# Nanobody mutations against an OmpA-like domain

The target, an OmpA-like domain-containing protein from Acetobacteraceae (possibly one domain of it): MRRLSLLLGLGLLTGCASGHPGKYVVFFTENSTQLDTPAQTVITQAAQRAVSSHANVRVEGYASASHDLSSDELLAIDRAKVVARQLVVDGVDTSRIHQQPRGPMNNESGALASRRVEIEVGGH

The starting binder, a 116-residue nanobody: QLQLVESGGGLVQAGGSLRLSCTASGSTYFMGWFRQGPGKEREFVAYIIRSQATAYYADSVKGRFTISRDNAKNTLYLQMNSLKSEDTAVYYCAALRTSSSTEFVWGKGTRVTVSS

The site centres on the target's strand residues K23, Y24, V25, F27 and R116, with helical residues such as V42, Q45, L112 and A113 and the loop residue H20 around them. Numbering runs sequentially along each chain, without an antibody scheme. All structures and binding effects here come from computation, not experiment. Each variant is made from, and compared with, the best design so far, called the incumbent.

## 1. Y29->D

Problem: Binder Y29 rests against target K23. Does Y29->D enhance predicted affinity over the starting design?

Solution: Yes, predicted affinity is enhanced, and D29 is kept. It forms a salt bridge with K23, and binder Q52 now packs against that lysine too. An opposite charge probably suits K23 better than a ring does.

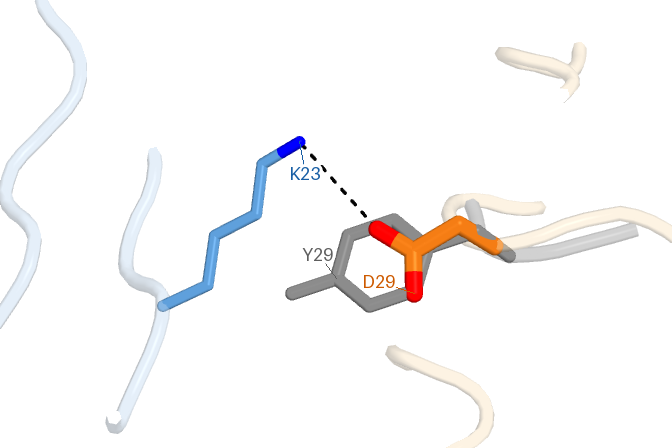
Y29->D beside target K23, with the old side chain gray, the new one orange and the target residue blue. These views use one predicted model apiece and draw its polar contacts as dashes; only those that persist from model to model count as bonds in the text.

## 2. S99->P

Problem: The backbone of binder S99 hydrogen-bonds to target K23. If built, would S99->P beat the incumbent?

Solution: The prediction is yes, so P99 is carried forward. The backbone bond persists, binder R42 packs against target L112, and binder W106 gains a hydrogen bond to the backbone of target S109. Proline may steady the loop in its bound shape.

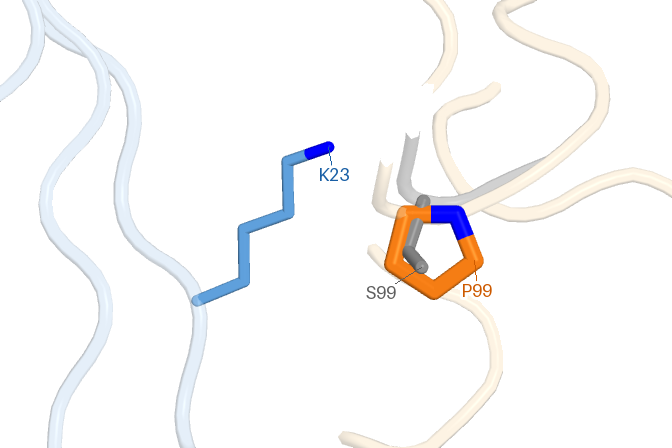
S99->P beside target K23.

## 3. F104->W

Problem: Binder F104 sits among target F27, A113 and R116. Is F104->W a good or bad idea for binding?

Solution: A bad idea, as predicted binding drops sharply. No reliable bound arrangement emerges. The larger ring system may not fit the space.

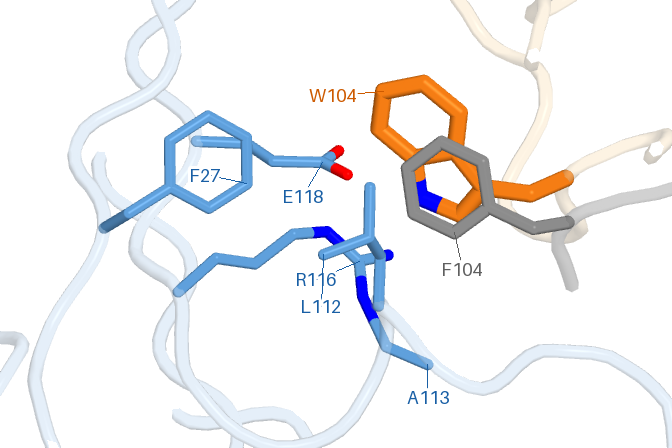
F104->W with target F27, A113 and R116.

## 4. F30->W

Problem: Binder F30 lies against target V25 and F27. Would you regret ordering F30->W?

Solution: Probably, since modelled binding gets far worse. W30 keeps both partners, but the D29 salt bridge disappears and binder Y47 leaves target F27. Binder Q52 switches its hydrogen bond from the backbone of target K23 to Y24. The added bulk seems to displace its neighbours.

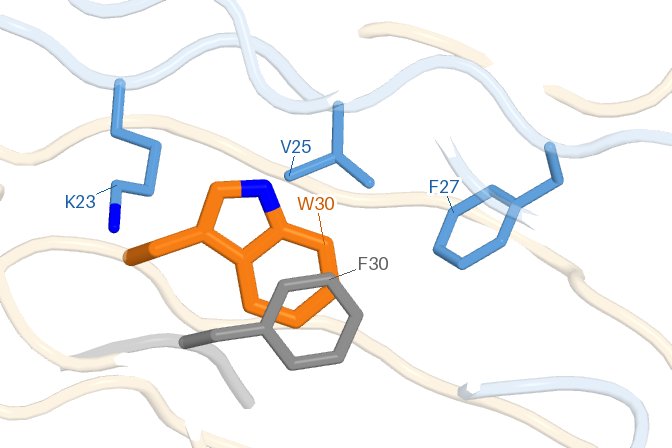
F30->W with target K23, V25 and F27.

## 5. D29->T

Problem: Binder D29 forms a salt bridge with target K23. Is it correct that D29->T outperforms the incumbent?

Solution: No, it is predicted to underperform badly. T29 makes no lasting target contact, and binder R42 leaves target L112. A short, neutral side chain apparently cannot replace the charge pair.

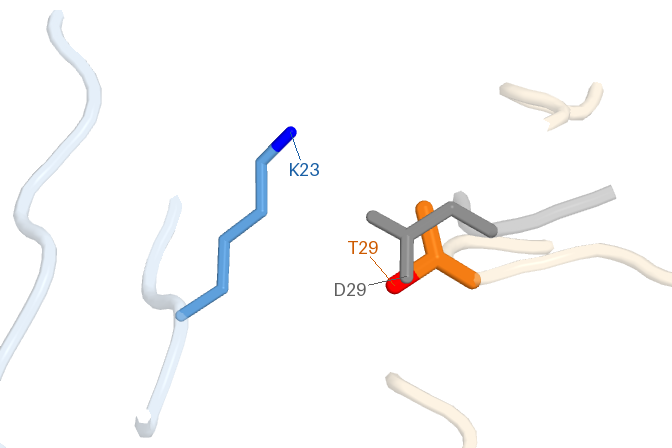
D29->T beside target K23.

## 6. Y47->L

Problem: Binder Y47 covers target V25 and F27 and hydrogen-bonds to the V25 backbone. Does Y47->L enhance predicted affinity?

Solution: No, predicted affinity is greatly diminished, and the binder cannot be placed with confidence. Leucine is hydrophobic but lacks the ring and the hydroxyl, and either loss could matter.

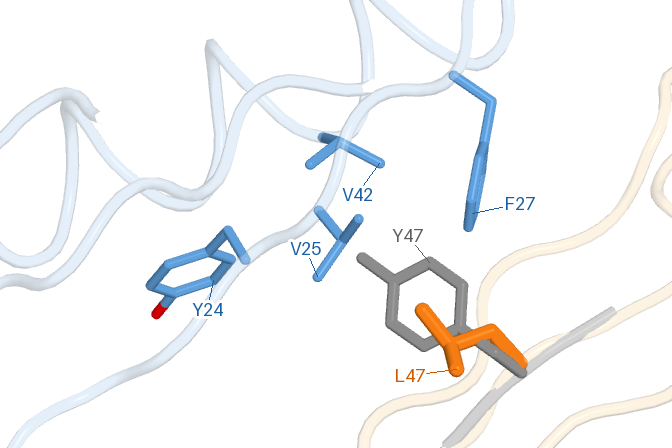
Y47->L, laid onto the earlier design's pose, with target Y24, V25, F27 and V42.

## 7. T54->L

Problem: Binder T54 only grazes target Q45. If built, would T54->L beat the incumbent?

Solution: Probably not, as it is expected to fall short. L54 merely brushes target V42 and Q45. Binder Y56 shifts from target Y24 and Q45 toward P38 and A39, and the D29 salt bridge is lost. Leucine seems to disturb useful contacts while adding little.

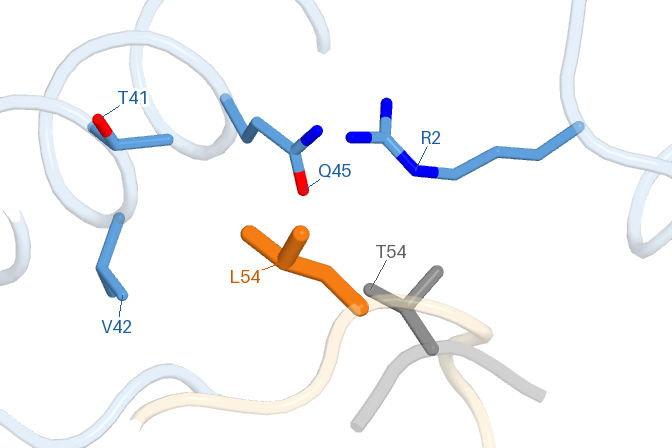
T54->L with target T41, V42 and Q45.

## 8. S51->L

Problem: Binder S51 touches target H20. Is S51->L a good or bad idea for binding?

Solution: A good idea: predicted affinity rises, and L51 joins the incumbent. It still packs against H20, while binder R42 and W106 lose their contacts with target L112 and S109. Leucine may cover the histidine ring better, though the contacts alone do not explain the gain.

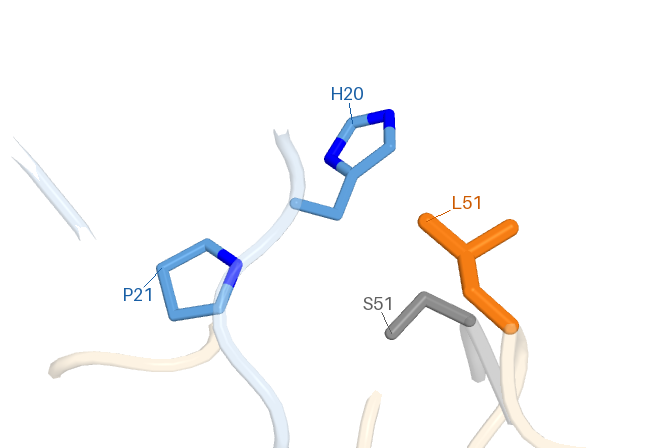
S51->L with target H20 and P21.

## 9. Y56->E

Problem: Binder Y56 packs against target Y24, V42 and Q45 and hydrogen-bonds to Q45. Would you regret ordering Y56->E?

Solution: Probably, because computed binding is far worse. E56 keeps the V42 contact and the hydrogen bond but no longer packs against Y24 or Q45. Binder R42 returns to target L112. The broad aromatic surface is probably what this patch needs.

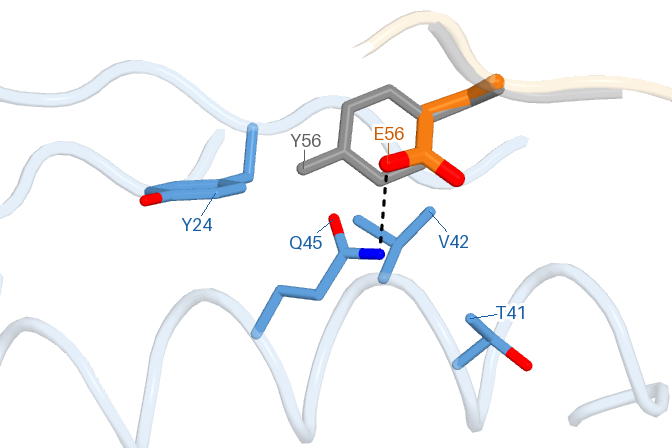
Y56->E with target Y24, V42 and Q45.

## 10. Q52->R

Problem: Binder Q52 leans on target K23 and hydrogen-bonds to its backbone. Is it correct that Q52->R outperforms the incumbent?

Solution: No, it is predicted to underperform by a wide margin. R52 bonds to target Y24 instead and lies near target R49, while binder Y56 stops packing against target Q45. Charge repulsion and the lost hold on K23 probably both contribute.

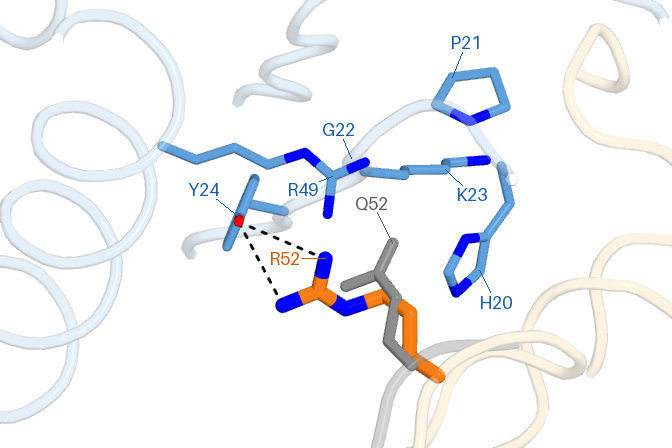
Q52->R with target K23, Y24 and R49.

## 11. F104->E

Problem: The ring of binder F104 contacts target F27, A113 and R116. Does F104->E enhance predicted affinity?

Solution: No, predicted affinity is much diminished, with no dependable model of the complex. Any attraction to R116 apparently fails to repay the loss of hydrophobic packing.

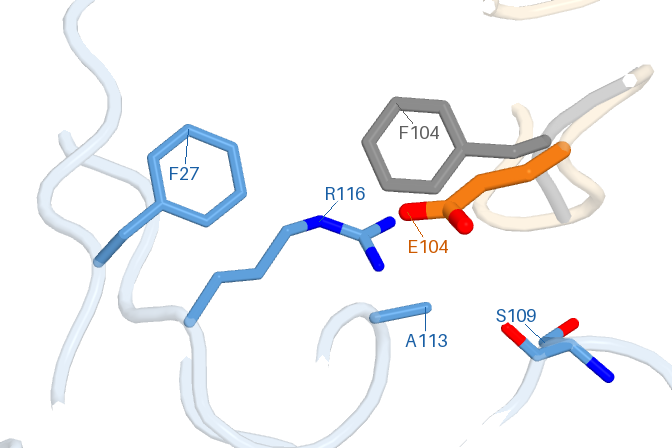
F104->E, laid onto the earlier design's pose, with target F27, A113 and R116.

## 12. L96->W

Problem: Binder L96 just reaches target K23, R116 and E118. If built, would L96->W beat the incumbent?

Solution: Probably not, since it falls far short in the prediction. W96 packs against target V25 and E118, but binder I49 and Q52 lose their packing with target K23, as does binder T102 with target Y62. The large ring may wedge the surfaces apart.

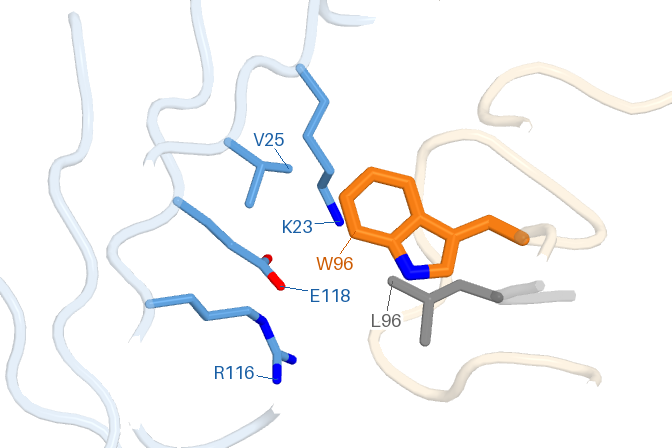
L96->W with target K23, V25, R116 and E118.

## 13. A55->P

Problem: Binder A55 has no persistent target contact. Is A55->P a good or bad idea for binding?

Solution: Neither, really. Predicted binding holds about steady, and the incumbent stays. P55 also makes no lasting contact, which probably explains the tolerance.

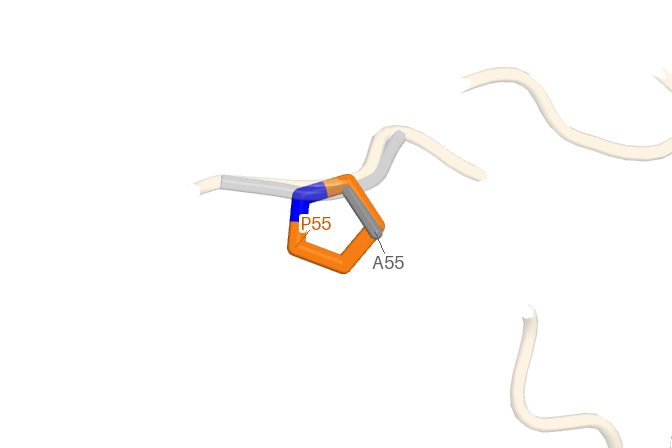
A55->P, with no target residue close enough to draw.

## 14. F104->D

Problem: Binder F104 nestles against target F27, A113 and R116. Would you regret ordering F104->D?

Solution: Probably, as expected binding is far worse and the binder's placement becomes uncertain. With tryptophan and glutamate faring similarly, this spot seems to need both the size and the nonpolar character of phenylalanine.

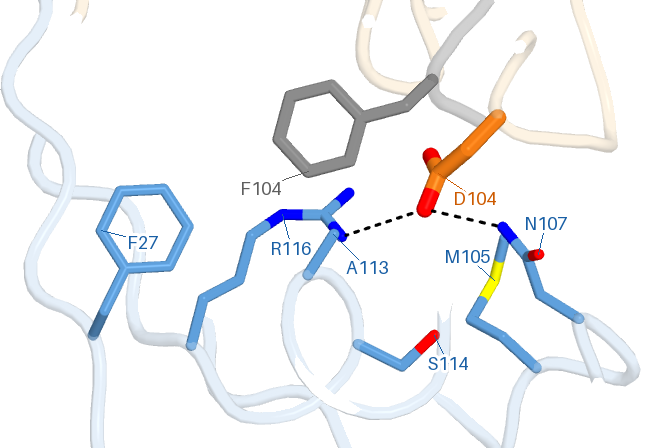
F104->D with target F27, A113 and R116.

## 15. S101->G

Problem: Binder S101 lightly touches target K23 and R116. Is it correct that S101->G outperforms the incumbent?

Solution: No, it is predicted to underperform severely. G101 has no stable contact, and the D29 salt bridge is lost. Glycine may loosen a loop that helps position target K23.

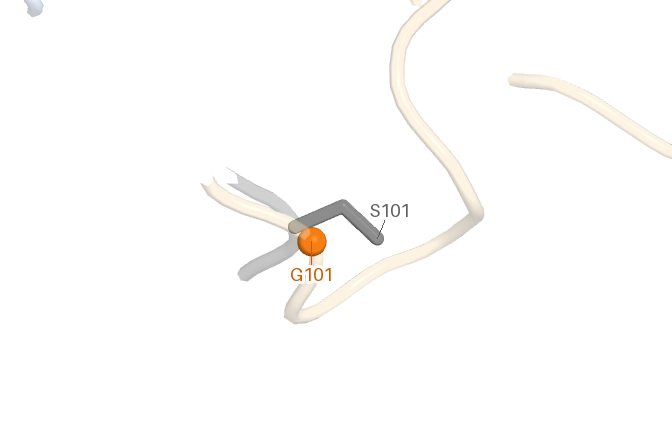
S101->G, with no target residue close enough to draw.

## 16. S101->Y

Problem: Binder S101 skims target K23 and R116. Does S101->Y enhance predicted affinity?

Solution: No, predicted affinity is sharply diminished, and no trustworthy pose results. Tyrosine may be too bulky here. Together with the glycine result, this suggests that serine supports the loop's shape in a confined space.

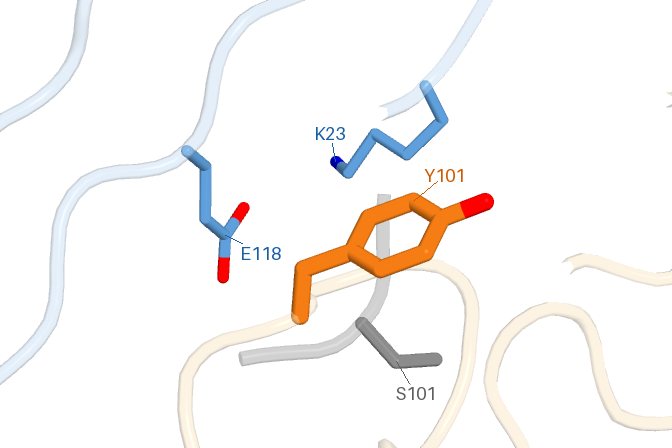
S101->Y with target K23 and E118.

## 17. E103->T

Problem: Binder E103 rests on target M105. If built, would E103->T beat the incumbent?

Solution: Probably not. They are predicted to be about even, so E103 stays. T103 only grazes M105, suggesting that neither this packing nor the charge contributes much.

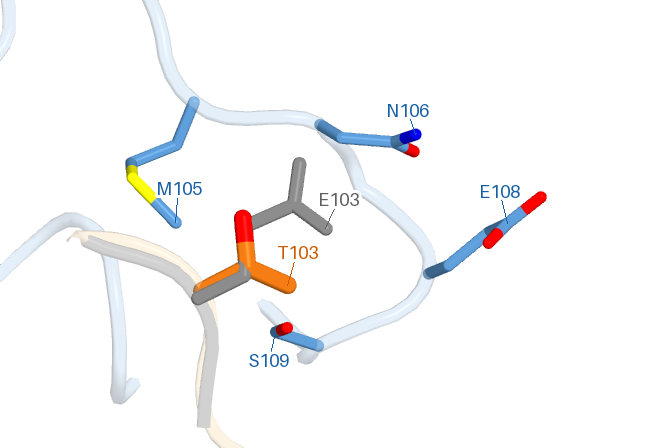
E103->T with target M105 and N106.

## 18. F30->W

Problem: Binder F30 still contacts target V25 and F27, and the incumbent now carries L51. Is F30->W a good or bad idea in this setting?

Solution: A bad idea, as modelled binding again drops steeply, this time without a reliable pose. L51 apparently does nothing to make room for tryptophan.

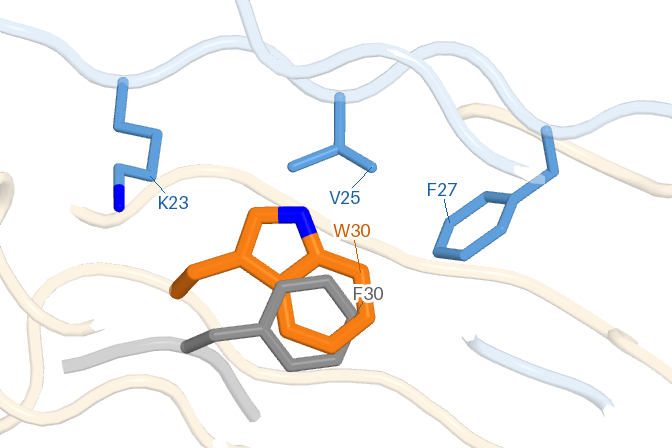
F30->W with target K23, V25 and F27.

## 19. D29->Y

Problem: Binder D29 pairs with the charge of target K23. Is it correct that D29->Y, restoring the starting residue, outperforms the incumbent?

Solution: No, it is predicted to underperform greatly. Y29 packs against K23 without a salt bridge, and binder I49 and Q52 lose their packing there. This supports the inference that aspartate both attracts the lysine and lets its neighbours close around it.

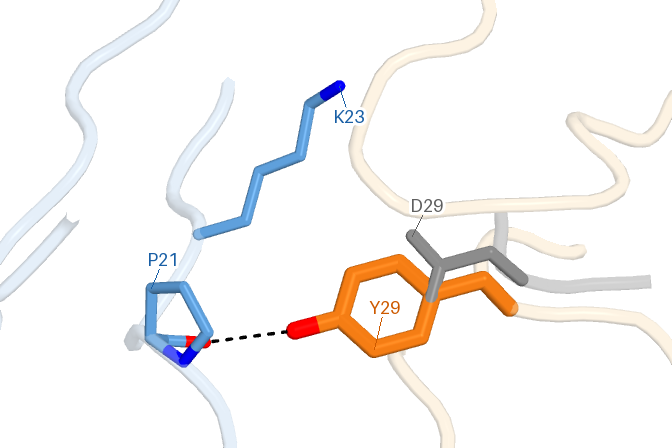
D29->Y with target P21 and K23.

## What this target wants

The best design is variant 8, carrying Y29->D + S99->P + S51->L. It is predicted to bind far better than the start, and its interface is modelled with confidence.

Its sequence: QLQLVESGGGLVQAGGSLRLSCTASGSTDFMGWFRQGPGKEREFVAYIIRLQATAYYADSVKGRFTISRDNAKNTLYLQMNSLKSEDTAVYYCAALRTPSSTEFVWGKGTRVTVSS

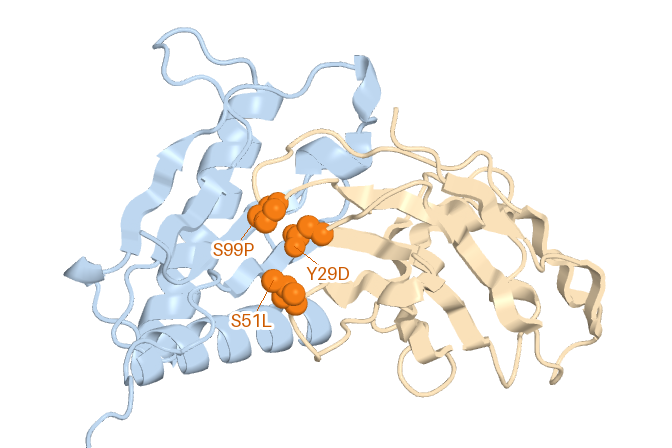
The final complex, with the target pale blue, the binder pale orange and the side chains that differ from the start as orange spheres.

The predictions favor a binder that surrounds target K23, with a negative charge from D29, packing from I49, and a hydrogen bond to the lysine's backbone from neutral Q52. They also favor proline at binder position 99, serine at 101, and leucine at 51 against target H20.

Aromatic side chains appear to carry much of the remaining interface. Binder F30, Y47 and F104 gather around target F27, as do the untested F34 and F44, while binder Y56 spans target Y24, V42 and Q45. Binder positions 55 and 103 each tolerate the one mutation tried.

In the binder, the predictions disfavor tryptophan at 30, 96 or 104, acids in place of the rings at 56 or 104, and leucine at 47 or 54. They also argue against glycine or tyrosine at 101, arginine at 52 near target R49, and giving up the charge at 29.